# Editing a nanobody against YjcQ

Target, the YjcQ protein of Lysinibacillus (possibly one domain of it): MNKETIEKRKDLRMHLLIHLYEHYFKNKDKARYLRMKTEDIIADSETELAYKYLVDKGFVKNQSTSSITTLIITVDGIDFLESHILN

Starting nanobody, numbered sequentially like the target: EVQLVESGGGLVQPGGSLRLSCAASGRTDSTLPDGWFRQAPGKGRELVASILLESSSTYYPDSVEGRFTISRDNAKRMVYLQMNSLRAEDTAVYYCAALAEEDEGVYSWYWGQGTQVTVSS

Predicted structure:
């Protein structure tokens, strides 16, 4: 296991979580959900694994059909990010 | 309709630099990430840089970390990729991409036509 690979996977998870945090707090969508084409997520295996990790950790909730994947940051994900950014 | 046009590709020697530019037109949400992808012959498309507008958080894979820098000029609707210390393995078609709303709150990546970067002595 390469230490650089581990660090880049952690960086990707954080990057994606921050994106969902930013989306959640925009006043564009009352549901706070990000809805994406499922093909855009599964086309890149590292991205797919990063979202799966975030869901399994409880930081993101997802719901997927064959065409649409819906993603939302959870309260646990929000708390995690805010504790790391503010501290 | 979101449209993306890349420029700045070309032939460069190893160790050289190039700056890619991407002009975006159409509707782009201020919270949407922008990115650069590349595709070498016989390989899949690879993310090489991503930037979030609000936080300016960036992501780079190991293959380009420390050599490539993504930046964004929101007033001009431009995204840039500064590529330094280029290597032969960086040879690829480079695509700029934006995540944008397509219909009724569904987001998809929109892609430009691509610009060829060739690193060769």
């Amino acid at each position: 296991m390469n230490k650089e690979t581990i660090e880049k996977r952690k960086d990707l998870r954080m990057h994606l979580l921050i994106h969902l945090y930013e989306h959640y707090f925009k006043n564009k969508d009352k549901a706070r959900y990000l809805r994406m084409k499922t093909e855009d997520i599964i086309a890149d295996s590292e991205t797919e694994l990063a979202y799966k990790y975030l869901v399994d950790k409880g930081f993101v909730k997802n719901q997927s059909t064959s065409s649409i994947t819906t993603l939302i940051i959870t309260v646990d994900g929000i708390d995690f990010l805010e504790s790391h950014i503010l501290n | 309709e979101v449209q993306l046009v890349e420029s700045g590709g070309g032939l460069v020697q190893p160790g050289g630099s190039l700056r890619l530019s991407c002009a975006a037109s159409g509707r782009t949400d201020s919270t949407l990430p922008d990115g650069w992808f590349r595709q070498a012959p016989g390989k899949g498309r690879e993310l090489v840089a991503s930037i979030l507008l609000e936080s300016s958080s960036t992501y780079y894979p190991d293959s380009v970390e420390g050599r490539f820098t993504i930046s964004r000029d929101n007033a001009k609707r431009m995204v840039y990729l500064q590529m330094n210390s280029l290597r032969a393995e960086d040879t690829a078609v480079y695509y700029c991409a934006a995540l944008a709303e397509e219909d009724e709150g569904v987001y998809s990546w929109y892609w430009g036509q691509g610009t060829q970067v060739t690193v060769s002595s």

All structures and outcomes here are computed predictions, untested by experiment.

## Trial 1: S57E and Y107V

What do glutamate in CDR2 and valine in CDR3 do to the starting design?

Prediction: The score hardly moves, so neither edit is kept. E57 retains serine's hydrogen bond to target H15 and adds contact with target I18. V107 trades target H23 for M36 while preserving backbone hydrogen bonds to the target's R35 and K37, which need no aromatic ring.

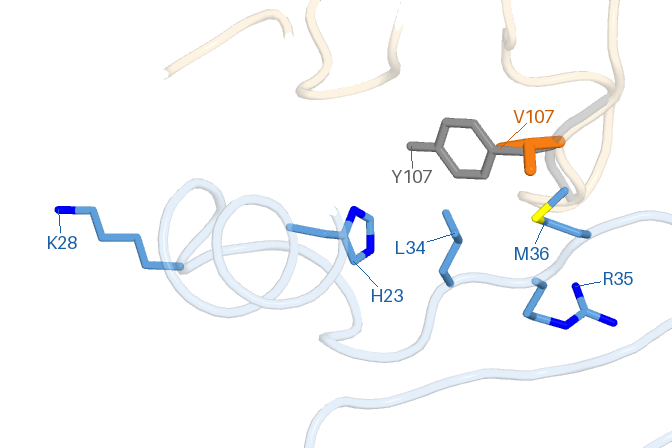
Y107V beside target H23, L34 and M36, with the old side chain gray, the new one orange and target residues blue. Only one of the repeated predictions is pictured each time, with dashes for its possible hydrogen bonds; the discussion ignores those that don't recur across predictions.

## Trial 2: Y59K and Y107W

Can lysine and tryptophan replace two tyrosines?

Prediction: The variant is far inferior by the score, and cannot be placed reliably on the target. Binder Y59 had covered the target's K8, D11, L12 and H15. Losing that ring may be costly, though tryptophan's bulk could also be responsible.

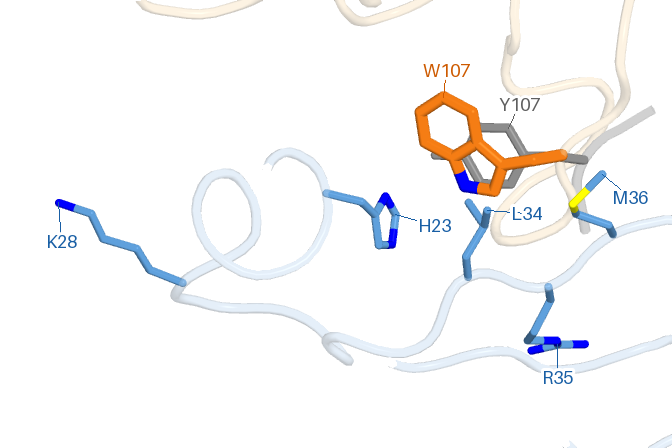
Y107W near target H23, L34 and M36.

## Trial 3: S50D and L99M

What about aspartate in CDR2 with methionine in CDR3?

Prediction: By the score, this pair is inferior. D50 hydrogen-bonds to target H15 as serine did, and M99, like leucine, only grazes target H19 and M36. These unchanged contacts do not explain the decline.

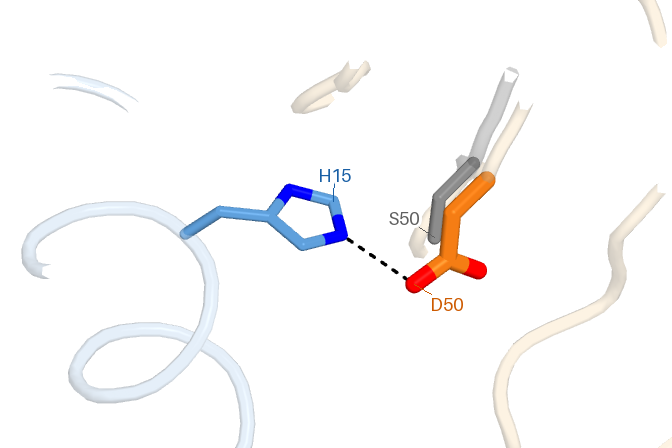
S50D beside target H15.

## Trial 4: G105Y and V106E

How does CDR3 take an added ring and charge?

Prediction: It scores about level, and the starting design stays. Glycine only brushed target R35, whereas Y105 lies against target K30 and A31. E106 meets target I68 as valine did. More contact need not mean a better design.

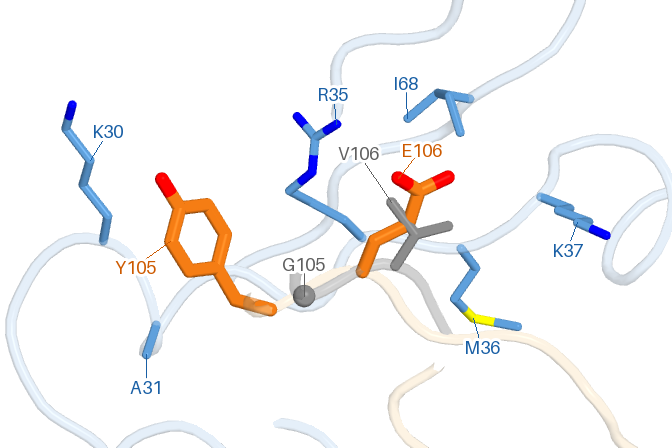
G105Y and V106E near target K30, A31 and I68.

## Trial 5: L52S and L99K

What happens when two leucines turn polar?

Prediction: The result is inferior by the score. In CDR2, L52 rested on the target's H15, I18, H19 and E22, a helical patch that serine scarcely reaches. K99 only skims target H19, and binder E54 loses its salt bridge to target K26. Lost hydrophobic packing is a plausible cause.

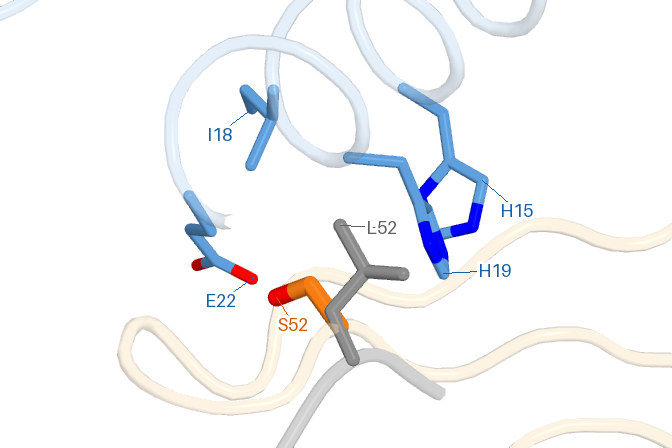
L52S facing target H15, I18, H19 and E22.

## Trial 6: S57P and S108G

How does the binder fare without two serine hydroxyls?

Prediction: It is superior by the score, and both edits enter the best design so far. Yet P57 gives up the hydrogen bond to target H15, and G108 the one to target D40. Binder T31 gains one to target K26. The contacts offer no clear explanation; altered loop geometry might contribute.

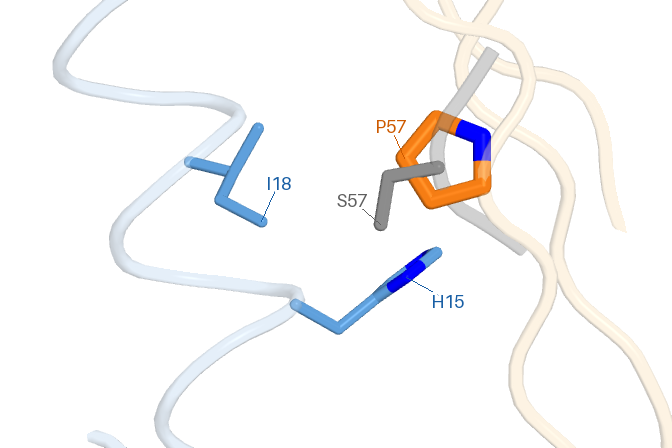
S57P near target H15 and I18.

## Trial 7: E102Y and E104D

What follows from replacing two CDR3 glutamates?

Prediction: The score rates this variant superior, and both edits carry forward. Y102 packs against target K37 in place of a salt bridge. D104, like the glutamate, has little contact with target R35, which binder V106 now meets. A ring may suit lysine's hydrocarbon stem, but neither edit is tested alone.

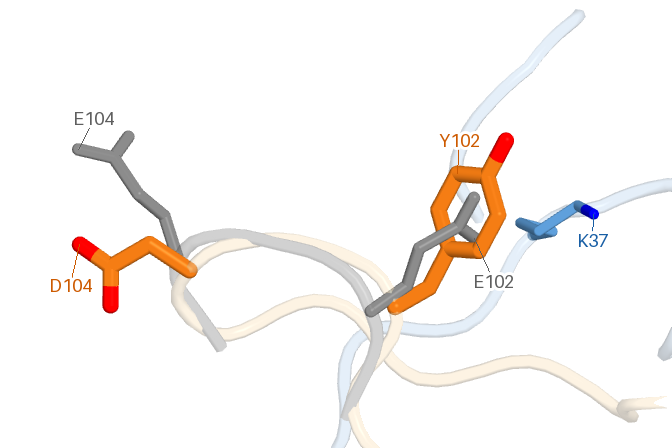
E102Y and E104D, with target K37.

## Trial 8: Y59N and V106F

What if CDR2 loses a ring and CDR3 gains one?

Prediction: This design is greatly inferior by the score, with no dependable binding arrangement. Asparagine is probably too small to cover the target helix from K8 to H15 as Y59 did. F106 might also crowd target R35 and I68, where valine fitted.

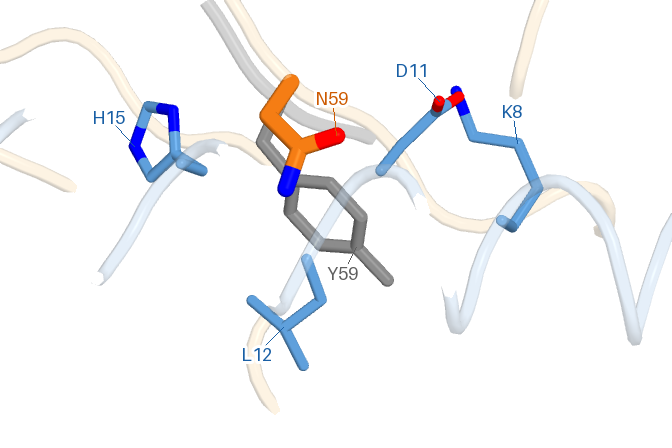
Y59N with target K8, D11, L12 and H15, the variant overlaid on the earlier design's pose.

## Trial 9: P33I and P57R

What do isoleucine and arginine bring in place of two prolines?

Prediction: Together they are superior by the score and join the best design so far. P57 touched target I18; R57 forms a salt bridge with target D11, hydrogen-bonds to target H15 and lies along target M14 and I18. Its long stem and charged tip seem well matched to this helix. Credit may be shared with I33 in CDR1, which keeps proline's contact with target H19 as binder L32 joins it there.

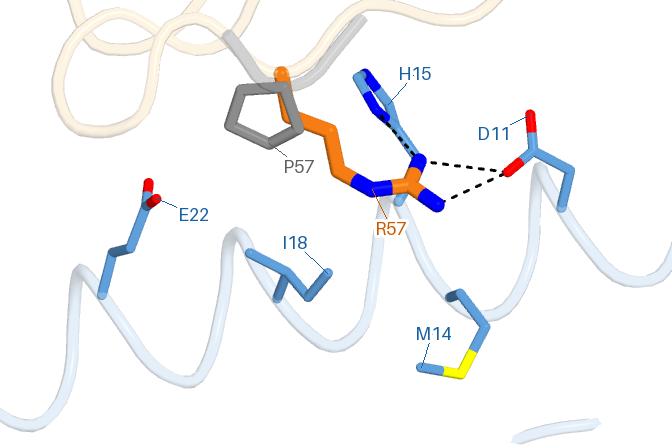
P57R among target D11, M14, H15 and I18.

## Trial 10: S55V and Y107T

How do two small, branched side chains fare?

Prediction: The score is essentially unchanged, so neither is adopted. V55 replaces serine's hydrogen bonds to target E22 with packing. T107 keeps tyrosine's contact with target L34 and its backbone bonds, and adds target M36.

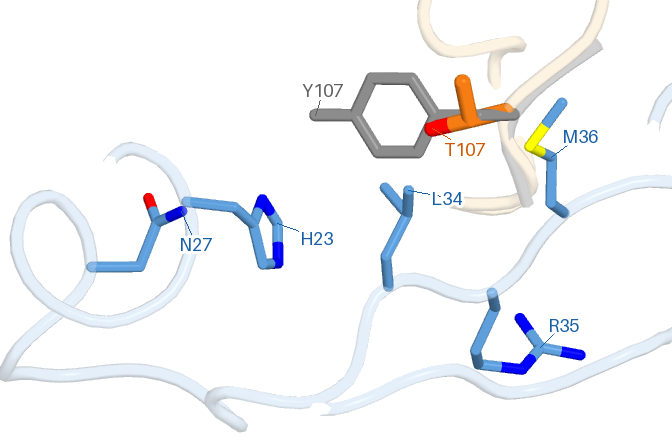
Y107T near target L34, R35 and M36.

## Trial 11: S50D and Y107T

What if that threonine comes with aspartate at binder position 50?

Prediction: The combination is inferior by the score. T107 makes the same contacts as before, and D50 retains the bond to target H15. However, binder framework residues F37 and R45 lose contacts at target A43 and D44. Since threonine was tolerated in trial 10, aspartate is the likelier cause.

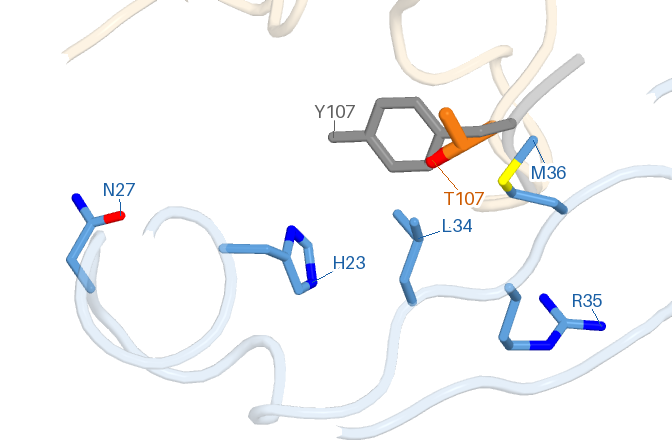
Y107T beside target L34, R35 and M36.

## Trial 12: I33F and G105D

What comes of a ring in CDR1 and an acid in CDR3?

Prediction: The score marks this variant inferior. F33 meets target H19 as isoleucine did, while D105, like glycine, stays at the fringe near target R35. The contacts leave the decline unexplained.

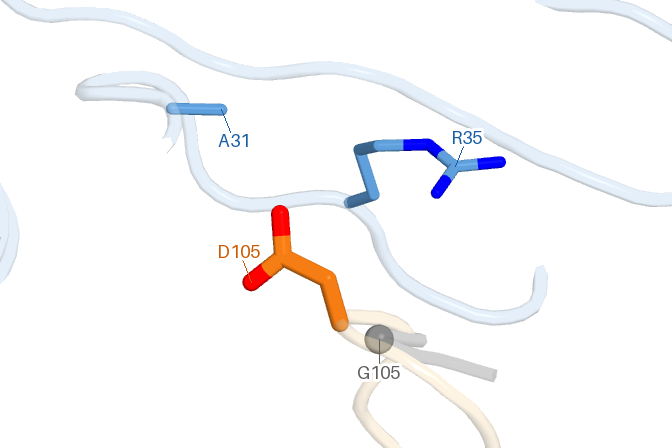
G105D near target A31 and R35.

## Trial 13: S50D and Y107V

How does aspartate fare alongside valine?

Prediction: This pairing is inferior by the score. V107 preserves the backbone bonds and D50 still engages target H15, but binder contacts with target A43 and D44 thin out. All three S50D variants decline, perhaps because a charge is costly to bury here.

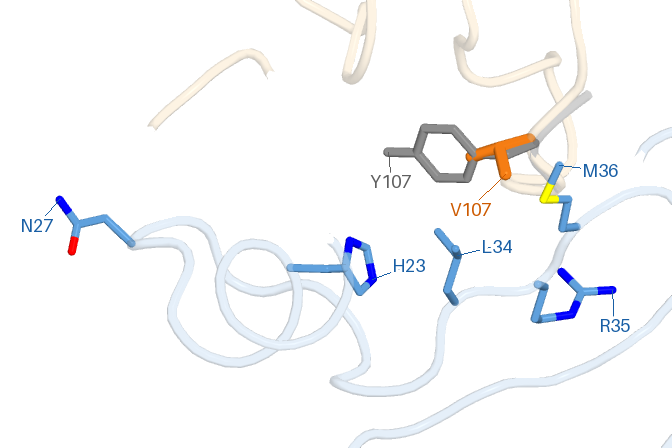
Y107V with target L34, R35 and M36.

## Trial 14: E54N and W109N

Can asparagine stand in for both glutamate and tryptophan?

Prediction: The variant roughly ties with the best design so far, which stays. In CDR2, N54 loses the salt bridge to target K26 but still touches target E22. In CDR3, N109 keeps both packing and a backbone hydrogen bond with target D40, suggesting the large ring is dispensable.

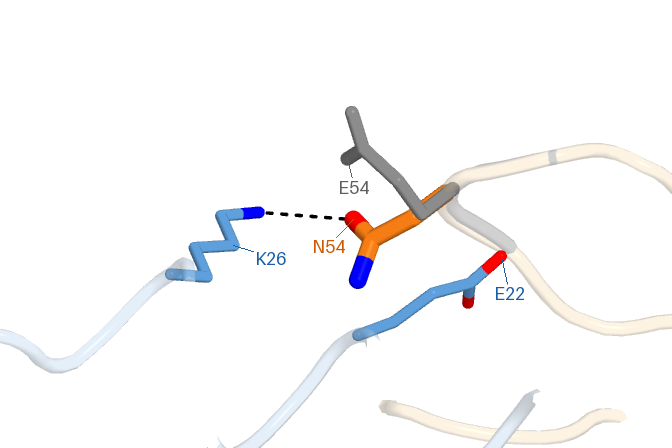
E54N near target E22 and K26.

## Trial 15: E54P and G105S

What about proline in CDR2 with serine in CDR3?

Prediction: The score shows no real difference, and neither edit is retained. P54 gives up the bridge to target K26 and just brushes target E22. S105 remains as peripheral to target R35 as glycine was. That bridge again appears optional.

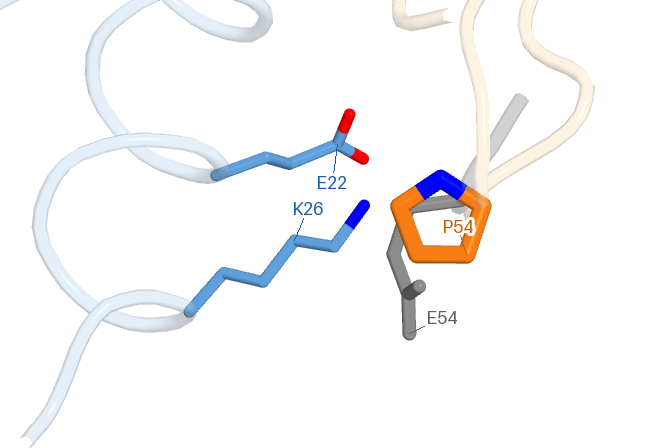
E54P beside target E22 and K26.

## Trial 16: L32W and L99V

What if one leucine grows and another shrinks?

Prediction: By the score, the design is inferior by a wide margin. Binder L32 sat against target H19, while L99 lightly touched target H19 and M36. Neither replacement holds a stable target contact. Tryptophan may not fit, or valine may weaken support for CDR3.

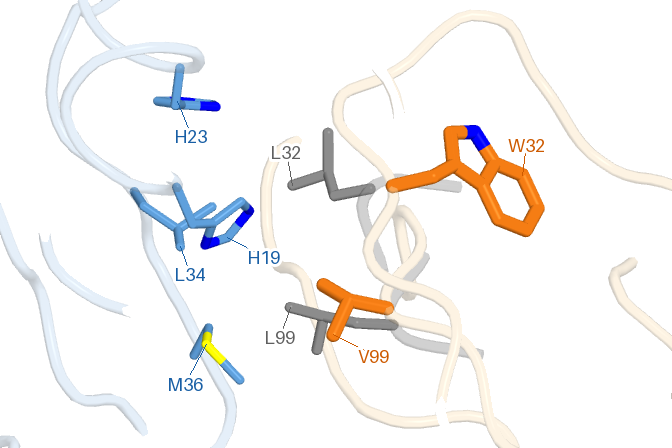
L32W and L99V near target H19, H23, L34 and M36.

## The overall best design

The design from trial 9 carries P33I, S57R, E102Y, E104D and S108G. It is far superior to the start by the score, and its interface is predicted with confidence.

Final sequence: EVQLVESGGGLVQPGGSLRLSCAASGRTDSTLIDGWFRQAPGKGRELVASILLESSRTYYPDSVEGRFTISRDNAKRMVYLQMNSLRAEDTAVYYCAALAEYDDGVYGWYWGQGTQVTVSS

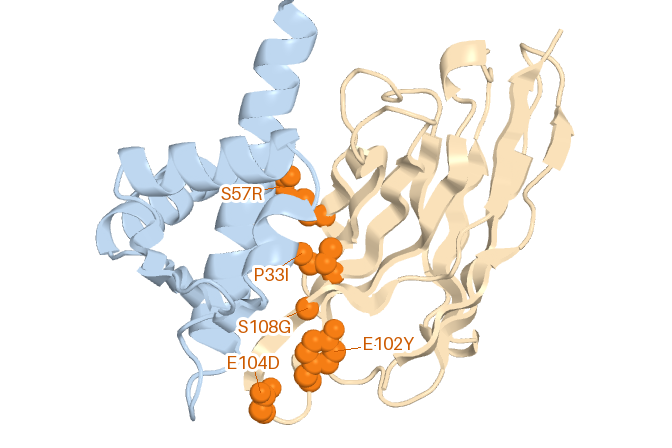
The final complex, with the target pale blue, the binder pale orange and side chains differing from the start as orange spheres.

## What this target wants

Along the target helix from K8 to E22, the predictions favor a binder with aromatic Y59, hydrophobic L52, small neutral S50 and long, positive R57 reaching target D11. Against target H19, they favor the binder's aliphatic L32 and I33.

At the target's R35–K37 strand, they favor backbone pairing through binder position 107, where tyrosine, valine or threonine serves, with binder Y102 against target K37. Binder F37, R45 and the backbone at 109 meet the target from D40 to D44. Side chains at binder positions 54, 55 and 109 appear more forgiving.

The predictions disfavor S50D, L52S, replacing Y59 or L99, and larger rings at binder positions 32, 33, 106 and 107. Every edit is tested with a partner, so each individual preference remains an inference.